# Designing a nanobody against a YhbY family protein

The target is a YhbY family RNA-binding protein from Erysipelothrix.

Target sequence: MLSNADKKKLRSIAHEEKAIVQIGKNGITDTVLESFENALLAHNLVKINLLKSAPVTTDDVAQVLVDQFSVDVISNVGRVLIVYRYNKEGRIII

Starting nanobody, numbered sequentially along the chain: QVQLVESGGGSVQAGGSLRLSCAASGYTDRILGMAWFRQAPGKGDERVAVIYTKGGNTNYADSVKGRFTISQDNAKNTVYLQMNSLKPEDTALYYCASLAIGRGSESSLNWGQGTQVTVSS

Modelled complex:
Amino acid sequence: MLSNADKKKLRSIAHEEKAIVQIGKNGITDTVLESFENALLAHNLVKINLLKSAPVTTDDVAQVLVDQFSVDVISNVGRVLIVYRYNKEGRIII
Amino acid sequence: QVQLVESGGGSVQAGGSLRLSCAASGYTDRILGMAWFRQAPGKGDERVAVIYTKGGNTNYADSVKGRFTISQDNAKNTVYLQMNSLKPEDTALYYCASLAIGRGSESSLNWGQGTQVTVSS
Repeated sequence: MLSNADKKKLRSIAHEEKAIVQIGKNGITDTVLESFENALLAHNLVKINLLKSAPVTTDDVAQVLVDQFSVDVISNVGRVLIVYRYNKEGRIII
Repeated sequence: QVQLVESGGGSVQAGGSLRLSCAASGYTDRILGMAWFRQAPGKGDERVAVIYTKGGNTNYADSVKGRFTISQDNAKNTVYLQMNSLKPEDTALYYCASLAIGRGSESSLNWGQGTQVTVSS
């Protein structure tokens, strides 16, 4: 589990990242989860943006991602969710 | 496909209580959570409560926090909304929704038809 200091550092890094995964009108789909997993493997810090049309909330998405991918939630504000998973060969090591 | 049937609506005086039920049937093994929404006259939809199947975590709208409780009975594929200390502003059509992983272009939310709750002064 990440410390509060670790989360603060990761939020700073994520501020400069573009949105990597978008969730639209169909919500949490298997294609969205596949795109997320690919992004997580490539970056280990992933920003998820919920379009205004999304029928789900960031809380719904966070619950699914934590349960299925064992990620840490770094930020959950508005329609933007940021998650992290430690990977010793990842781009961002804390 | 999931089918959702709400029940338990009715009329009650302010300060009273009601318990709503939402029974899920059909293809329920992809359900990740269940939510209650309400639509008051002349207003948009408000999500009032959610419960996630795994872990049983819950979340509530500020307008109902402390008064409403969502719960589940997985043996019956049913979720409940216990509504206490009801106010006239709680008057609405209450309906449940299932949250599931959508396939392809299939939406991750499925809706019930709703049950009316009327709270009089």

All structures and binding effects here are computed predictions, not experimental measurements.

## Trial 1

In CDR2, Tyr52 hydrogen-bonds to target Asp60 and lies against Asp60 and Gln63. In CDR3, Ser105 makes a backbone hydrogen bond to target Asn26. What do Tyr52Gln and Ser105His do?

Prediction: Binding is greatly reduced, with no reliable binding pose. Glutamine can hydrogen-bond but lacks tyrosine's broad ring, a plausible cause, though His105 may contribute. The starting design remains the reference.

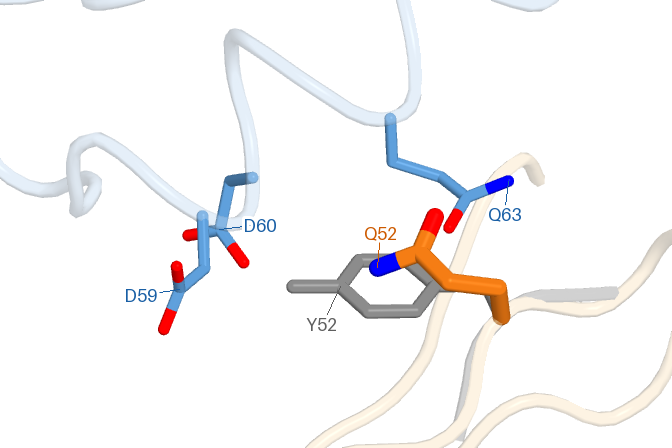
Tyr52Gln overlaid on the reference pose near target Asp59, Asp60 and Gln63, with the old side chain gray, the new one orange and target residues blue. Here and below, any dashes link polar atoms that lie close in one sampled model; the text counts only contacts that most of the models share.

## Trial 2

Gly33 in CDR1 has no lasting target contact, while Gly102 in CDR3 pairs backbones with target Ile28 and Asp30. How do Gly33Ala and Gly102Ser fare?

Prediction: The variant comes out ahead and becomes the reference. Ser102 keeps the pairing and adds a hydrogen bond to target Asn26's backbone, while Ser105 loses its bond to that residue. Ala33 makes no steady contact, but neighboring Leu32 now reaches target Ile28 and Gln68. Replacing flexible glycines may steady both loops.

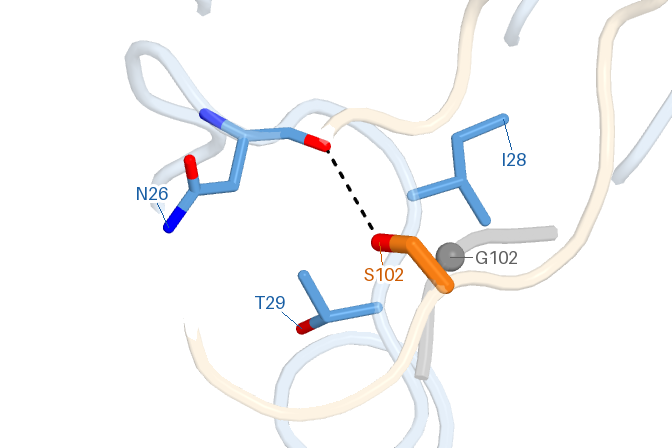
Gly102Ser beside target Asn26, Ile28 and Thr29.

## Trial 3

Arg30 in CDR1 forms a salt bridge with target Asp30, and the backbone of Gly104 in CDR3 bonds to target Asn26. What follows from Arg30Tyr and Gly104Ser?

Prediction: This is a poorer predicted binder. Ser104 makes backbone hydrogen bonds to target Asn26 and Asp30, but Ser102 loses its Asn26 bond and uncharged Tyr30 finds no steady partner. The missing salt bridge may outweigh the gains.

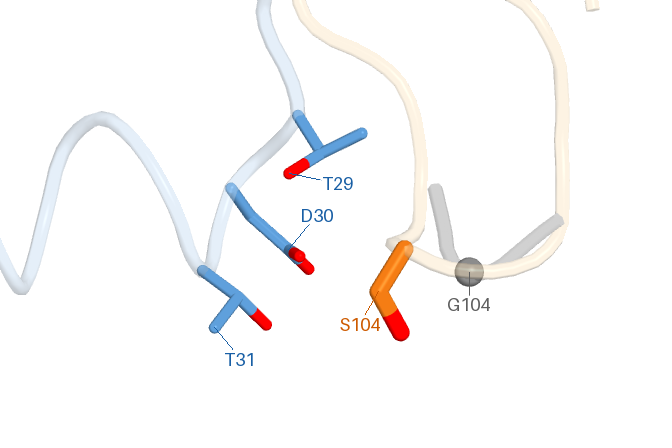
Gly104Ser near target Thr29, Asp30 and Thr31.

## Trial 4

Leu32 rests on target Ile28, Val64 and Gln68, Tyr52 holds target Asp60 and Gln63, and Ser107 in CDR3 grazes target Asn26 and Pro55. Where do Leu32Ile, Tyr52Ser and Ser107Thr leave the design?

Prediction: It falls far behind, and the model cannot place it with confidence. Serine is probably too short to stand in for tyrosine, and isoleucine's earlier branch may also disturb packing.

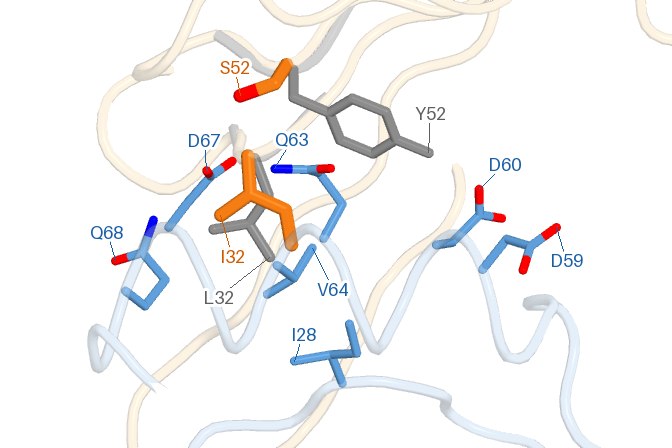
Leu32Ile and Tyr52Ser overlaid on the reference pose near target Ile28, Asp60, Gln63 and Val64.

## Trial 5

Thr53 in CDR2 has no consistent target contact, and Ser107 only brushes target Asn26 and Pro55. Do Thr53Ile and Ser107Asn matter?

Prediction: Binding is improved, and both changes enter the reference. Ile53 still has no steady contact, while Asn107 lightly touches target Lys25, Asn26 and Pro55. These contacts do little to explain the gain.

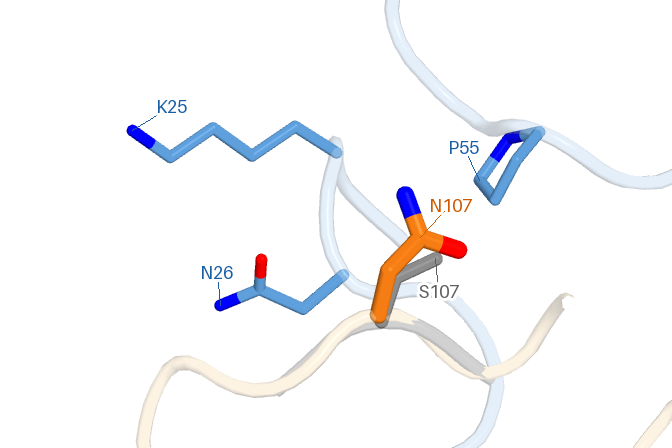
Ser107Asn beside target Lys25, Asn26 and Pro55.

## Trial 6

Arg30 pairs with target Asp30, while Glu106 in CDR3 skims target Asn26. What happens with Arg30Asn and Glu106Gly?

Prediction: Binding is sharply reduced. Short, neutral Asn30 cannot form the salt bridge. Gly106 still skims target Asn26, but Ser108 slips off target Gly27, so a looser CDR3 may add to the cost.

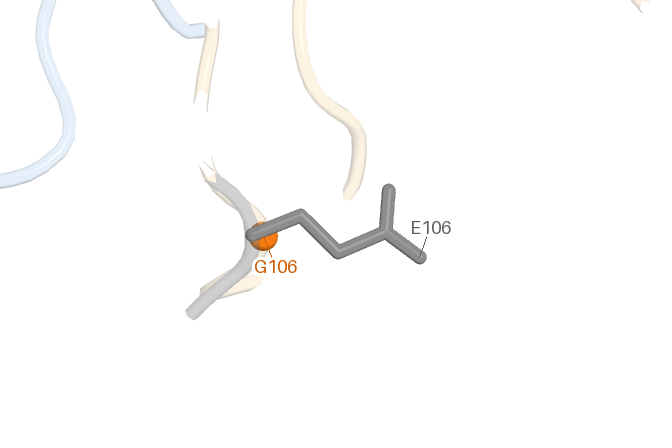
Glu106Gly, with no target residue close enough to draw.

## Trial 7

Asn57 in CDR2 lies against target Gln63, and Ser102 bonds to the backbone of target Asn26, Ile28 and Asp30. How do Asn57Val and Ser102Thr compare?

Prediction: Binding is essentially unchanged, so the reference stays. Val57 also rests on Gln63, suggesting this contact need not be polar. Thr102 keeps the backbone pairing but drops the Asn26 bond, and Gly104's new bond to Asn26 may compensate.

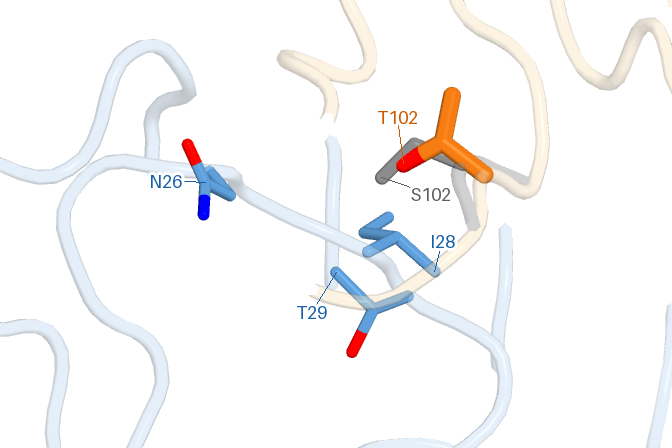
Ser102Thr beside target Asn26, Ile28 and Thr29.

## Trial 8

Arg30 and Ser102 both engage target Asp30, and Ser102 also holds target Asn26 and Ile28. What if Arg30Asn and Ser102Thr are combined?

Prediction: The pair comes out behind. The salt bridge disappears, and Thr102 bonds only to target Asp30. Since Thr102 was tolerated alongside Val57, losing arginine is the likelier cause.

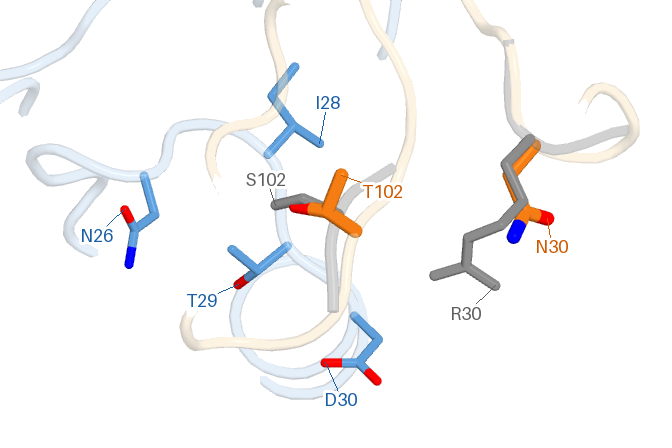
Ser102Thr and Arg30Asn near target Asn26, Ile28, Thr29 and Asp30.

## Trial 9

Ser102 sits against the target backbone from Asn26 to Asp30, while Ser105 now has only a glancing contact with target Asn26. What comes of Ser102Tyr and Ser105Leu?

Prediction: The result is a much poorer predicted binder, with no dependable pose. Backbone pairing requires a close approach, which a bulky tyrosine could block, though leucine's share is unknown.

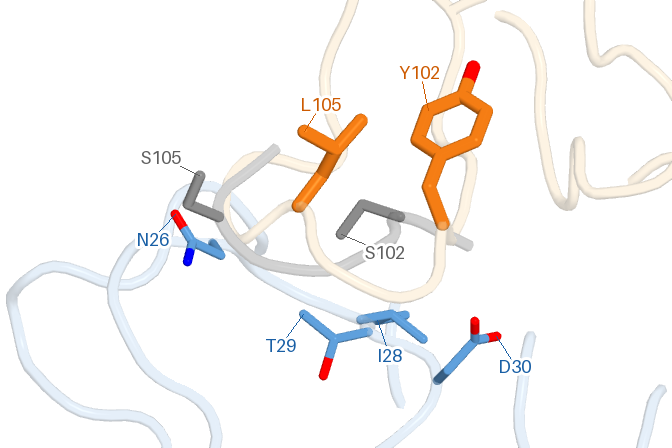
Ser102Tyr and Ser105Leu overlaid on the reference pose near target Asn26, Ile28, Thr29 and Asp30.

## Trial 10

Leu32 spans target Ile28, Val64 and Gln68, and Ser105 grazes target Asn26. What is the effect of Leu32Val and Ser105Asn?

Prediction: Binding is reduced. Val32 reaches only Val64, and the nanobody's Leu99 also loses target Ile28. Asn105 remains peripheral, so underfilling this largely hydrophobic patch seems the better explanation.

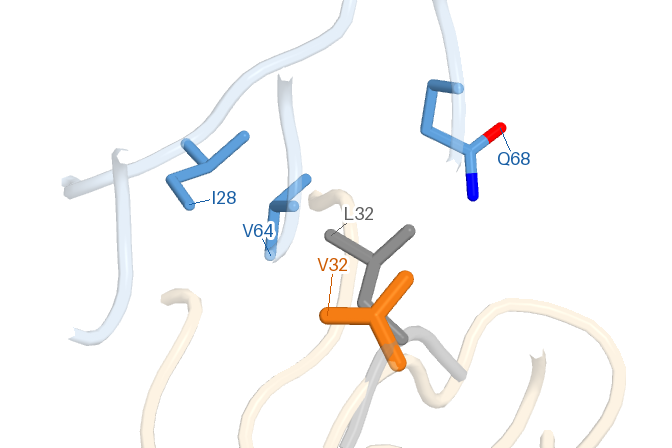
Leu32Val beside target Ile28, Val64 and Gln68.

## Trial 11

In CDR3, Ala100 brushes target Ile28 and Arg103 brushes target Asp30. Ser108 hydrogen-bonds to the backbone of target Asn26 and Ile28 and rests on Gly27. How do Ala100Ser, Arg103Lys and Ser108Gly turn out?

Prediction: This is a better predicted binder and the new reference. Ser100 still brushes Ile28, while Lys103 and Gly108 have no steady contacts. Ser102 now leans on target Thr29, Gly104 bonds to target Asn26, and Asn107 settles on target Pro55, although Leu32 and Leu99 lose some packing. The loop may seat more comfortably, but no single change can take the credit.

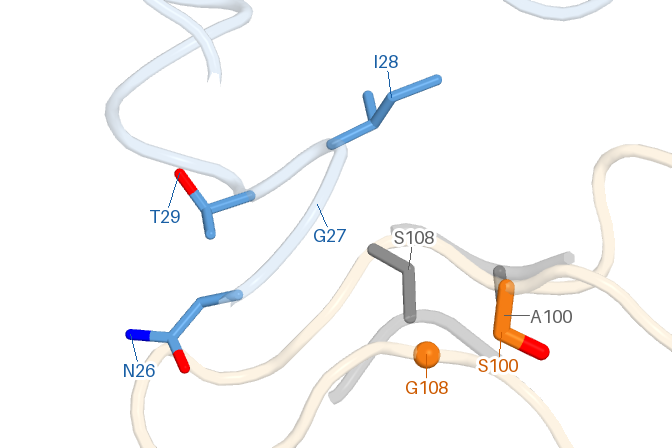
Ser108Gly and Ala100Ser near target Asn26, Gly27, Ile28 and Thr29.

## Trial 12

Gly55 in CDR2 grazes target Asp67, Ser100 grazes target Ile28, and Gly104 bonds to target Asn26. What do Gly55Ser, Ser100Asp and Gly104Ala bring?

Prediction: The variant comes out behind. Ser55 gains hydrogen bonds to Asp67, but Tyr52 trades target Asp60 for Val64 and Asp67, and Lys54 leaves Asp67. Ala104 loses the Asn26 bond, while Asp100 stays marginal. The new bonds apparently do not repay the displaced ones.

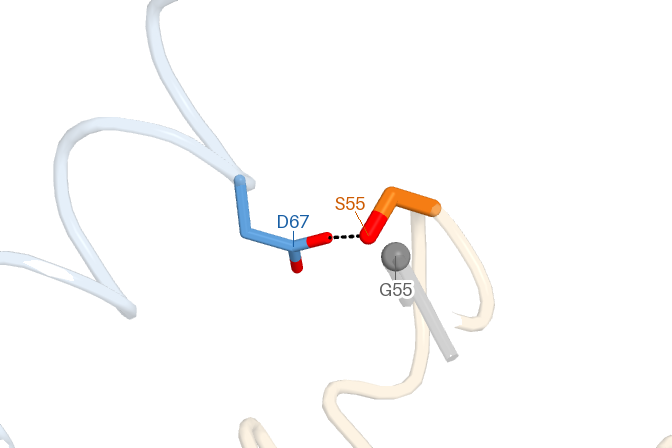
Gly55Ser beside target Asp67.

## Trial 13

Leu32 contacts target Ile28 and Val64. In CDR3, Leu99 rests on target Val56, and Ile101 on target Thr29, Asp30 and Leu33. What about Leu32Phe, Leu99Lys and Ile101Ala?

Prediction: Binding drops steeply, and no trustworthy pose emerges. The changes enlarge, charge and shrink hydrophobic side chains, respectively, and any of these could spoil the fit.

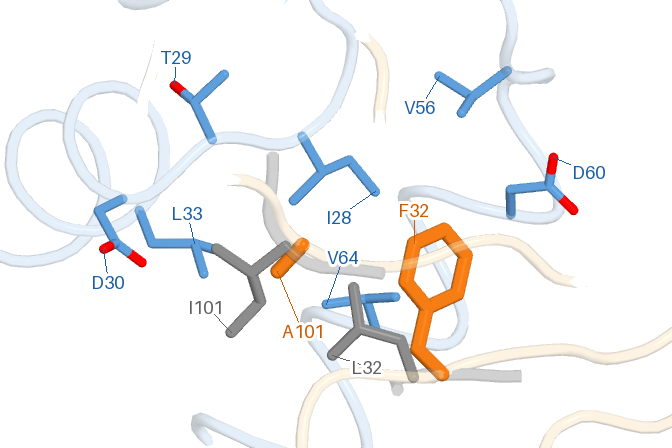
Leu32Phe and Ile101Ala overlaid on the reference pose near target Ile28, Thr29, Asp30, Leu33 and Val64.

## Trial 14

Ile101 nestles against target Thr29, Asp30 and Leu33, while Ser102 holds target Asn26, Ile28 and Thr29. How does the design respond to Ile101Phe and Ser102Asn?

Prediction: It lands far behind, with its placement uncertain. Both side chains grow where CDR3 meets the target backbone, so crowding is a reasonable guess.

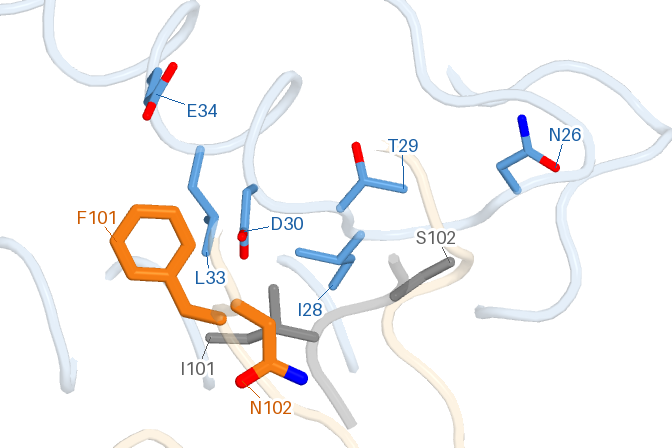
Ile101Phe and Ser102Asn overlaid on the reference pose near target Asn26, Ile28, Thr29, Asp30 and Leu33.

## Trial 15

Gly104 bonds to target Asn26 through its backbone, and Glu106 skims the same residue. What do Gly104Ser and Glu106Leu do?

Prediction: Binding is reduced. Both contacts persist, while Ser102 gains a hydrogen bond to target Ile28 and loses its packing on Thr29. The contacts give no clear cause, though the loop may favor a shape that glycine adopts more easily.

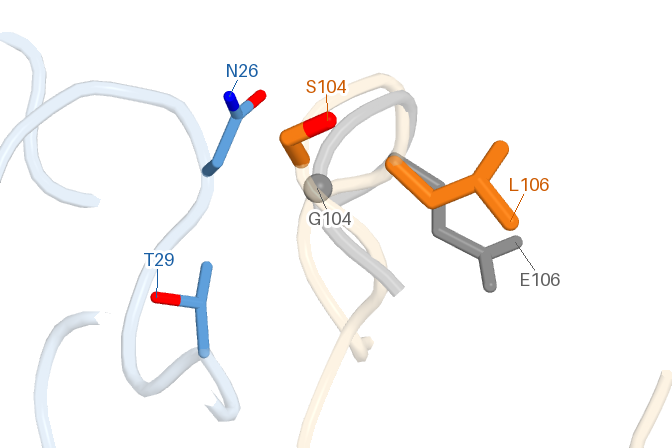
Gly104Ser and Glu106Leu near target Asn26 and Thr29.

## Trial 16

Leu32 covers target Ile28 and Val64, and Ile101 covers target Thr29, Asp30 and Leu33. What results from Leu32Phe and Ile101Asp?

Prediction: This is a far poorer predicted binder. Phe32 extends its packing to target Leu33 and Gln68, but Asp101 puts a negative charge beside target Asp30. Ser102 and Gly104 lose their bonds to the target loop, probably because repulsion and lost hydrophobic packing unseat CDR3.

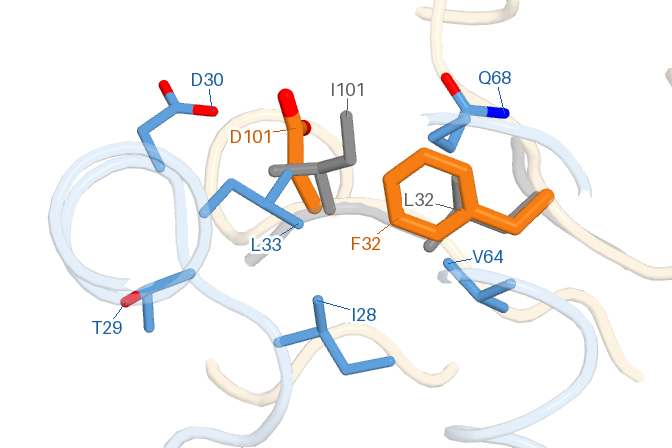
Leu32Phe and Ile101Asp near target Ile28, Asp30, Leu33, Val64 and Gln68.

## What this target wants

The best design is the reference from trial 11, a far better predicted binder than the start, with a confidently modelled interface. It carries Gly33Ala, Thr53Ile, Ala100Ser, Gly102Ser, Arg103Lys, Ser107Asn and Ser108Gly.

Final sequence: QVQLVESGGGSVQAGGSLRLSCAASGYTDRILAMAWFRQAPGKGDERVAVIYIKGGNTNYADSVKGRFTISQDNAKNTVYLQMNSLKPEDTALYYCASLSISKGSENGLNWGQGTQVTVSS

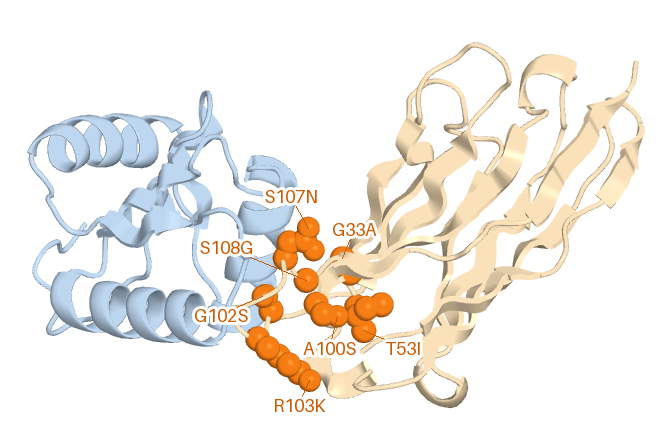
The final complex, with the target pale blue, the nanobody pale orange and the changed side chains as orange spheres.

Because changes came in groups, preferences at single positions are inferences. The predictions favor medium-sized aliphatic side chains on the target's hydrophobic surface: Leu32 on Ile28 and Val64, Leu99 on Val56, and Ile101 on Leu33. Asn107 and Leu109 cover target Pro55.

At the target's acidic residues, they favor keeping Arg30 opposite Asp30 and the hydrogen-bonding ring of Tyr52 at Asp60, which also pairs with framework Arg47. Along the target loop from Asn26 to Thr29, they favor a close backbone approach, with a small hydroxyl-bearing residue at nanobody position 102 and glycine at 104.

The predictions argue against bulk at nanobody positions 101 and 102, negative charge beside target Asp30, shortening Leu32, and buying new hydrogen bonds at the expense of established contacts.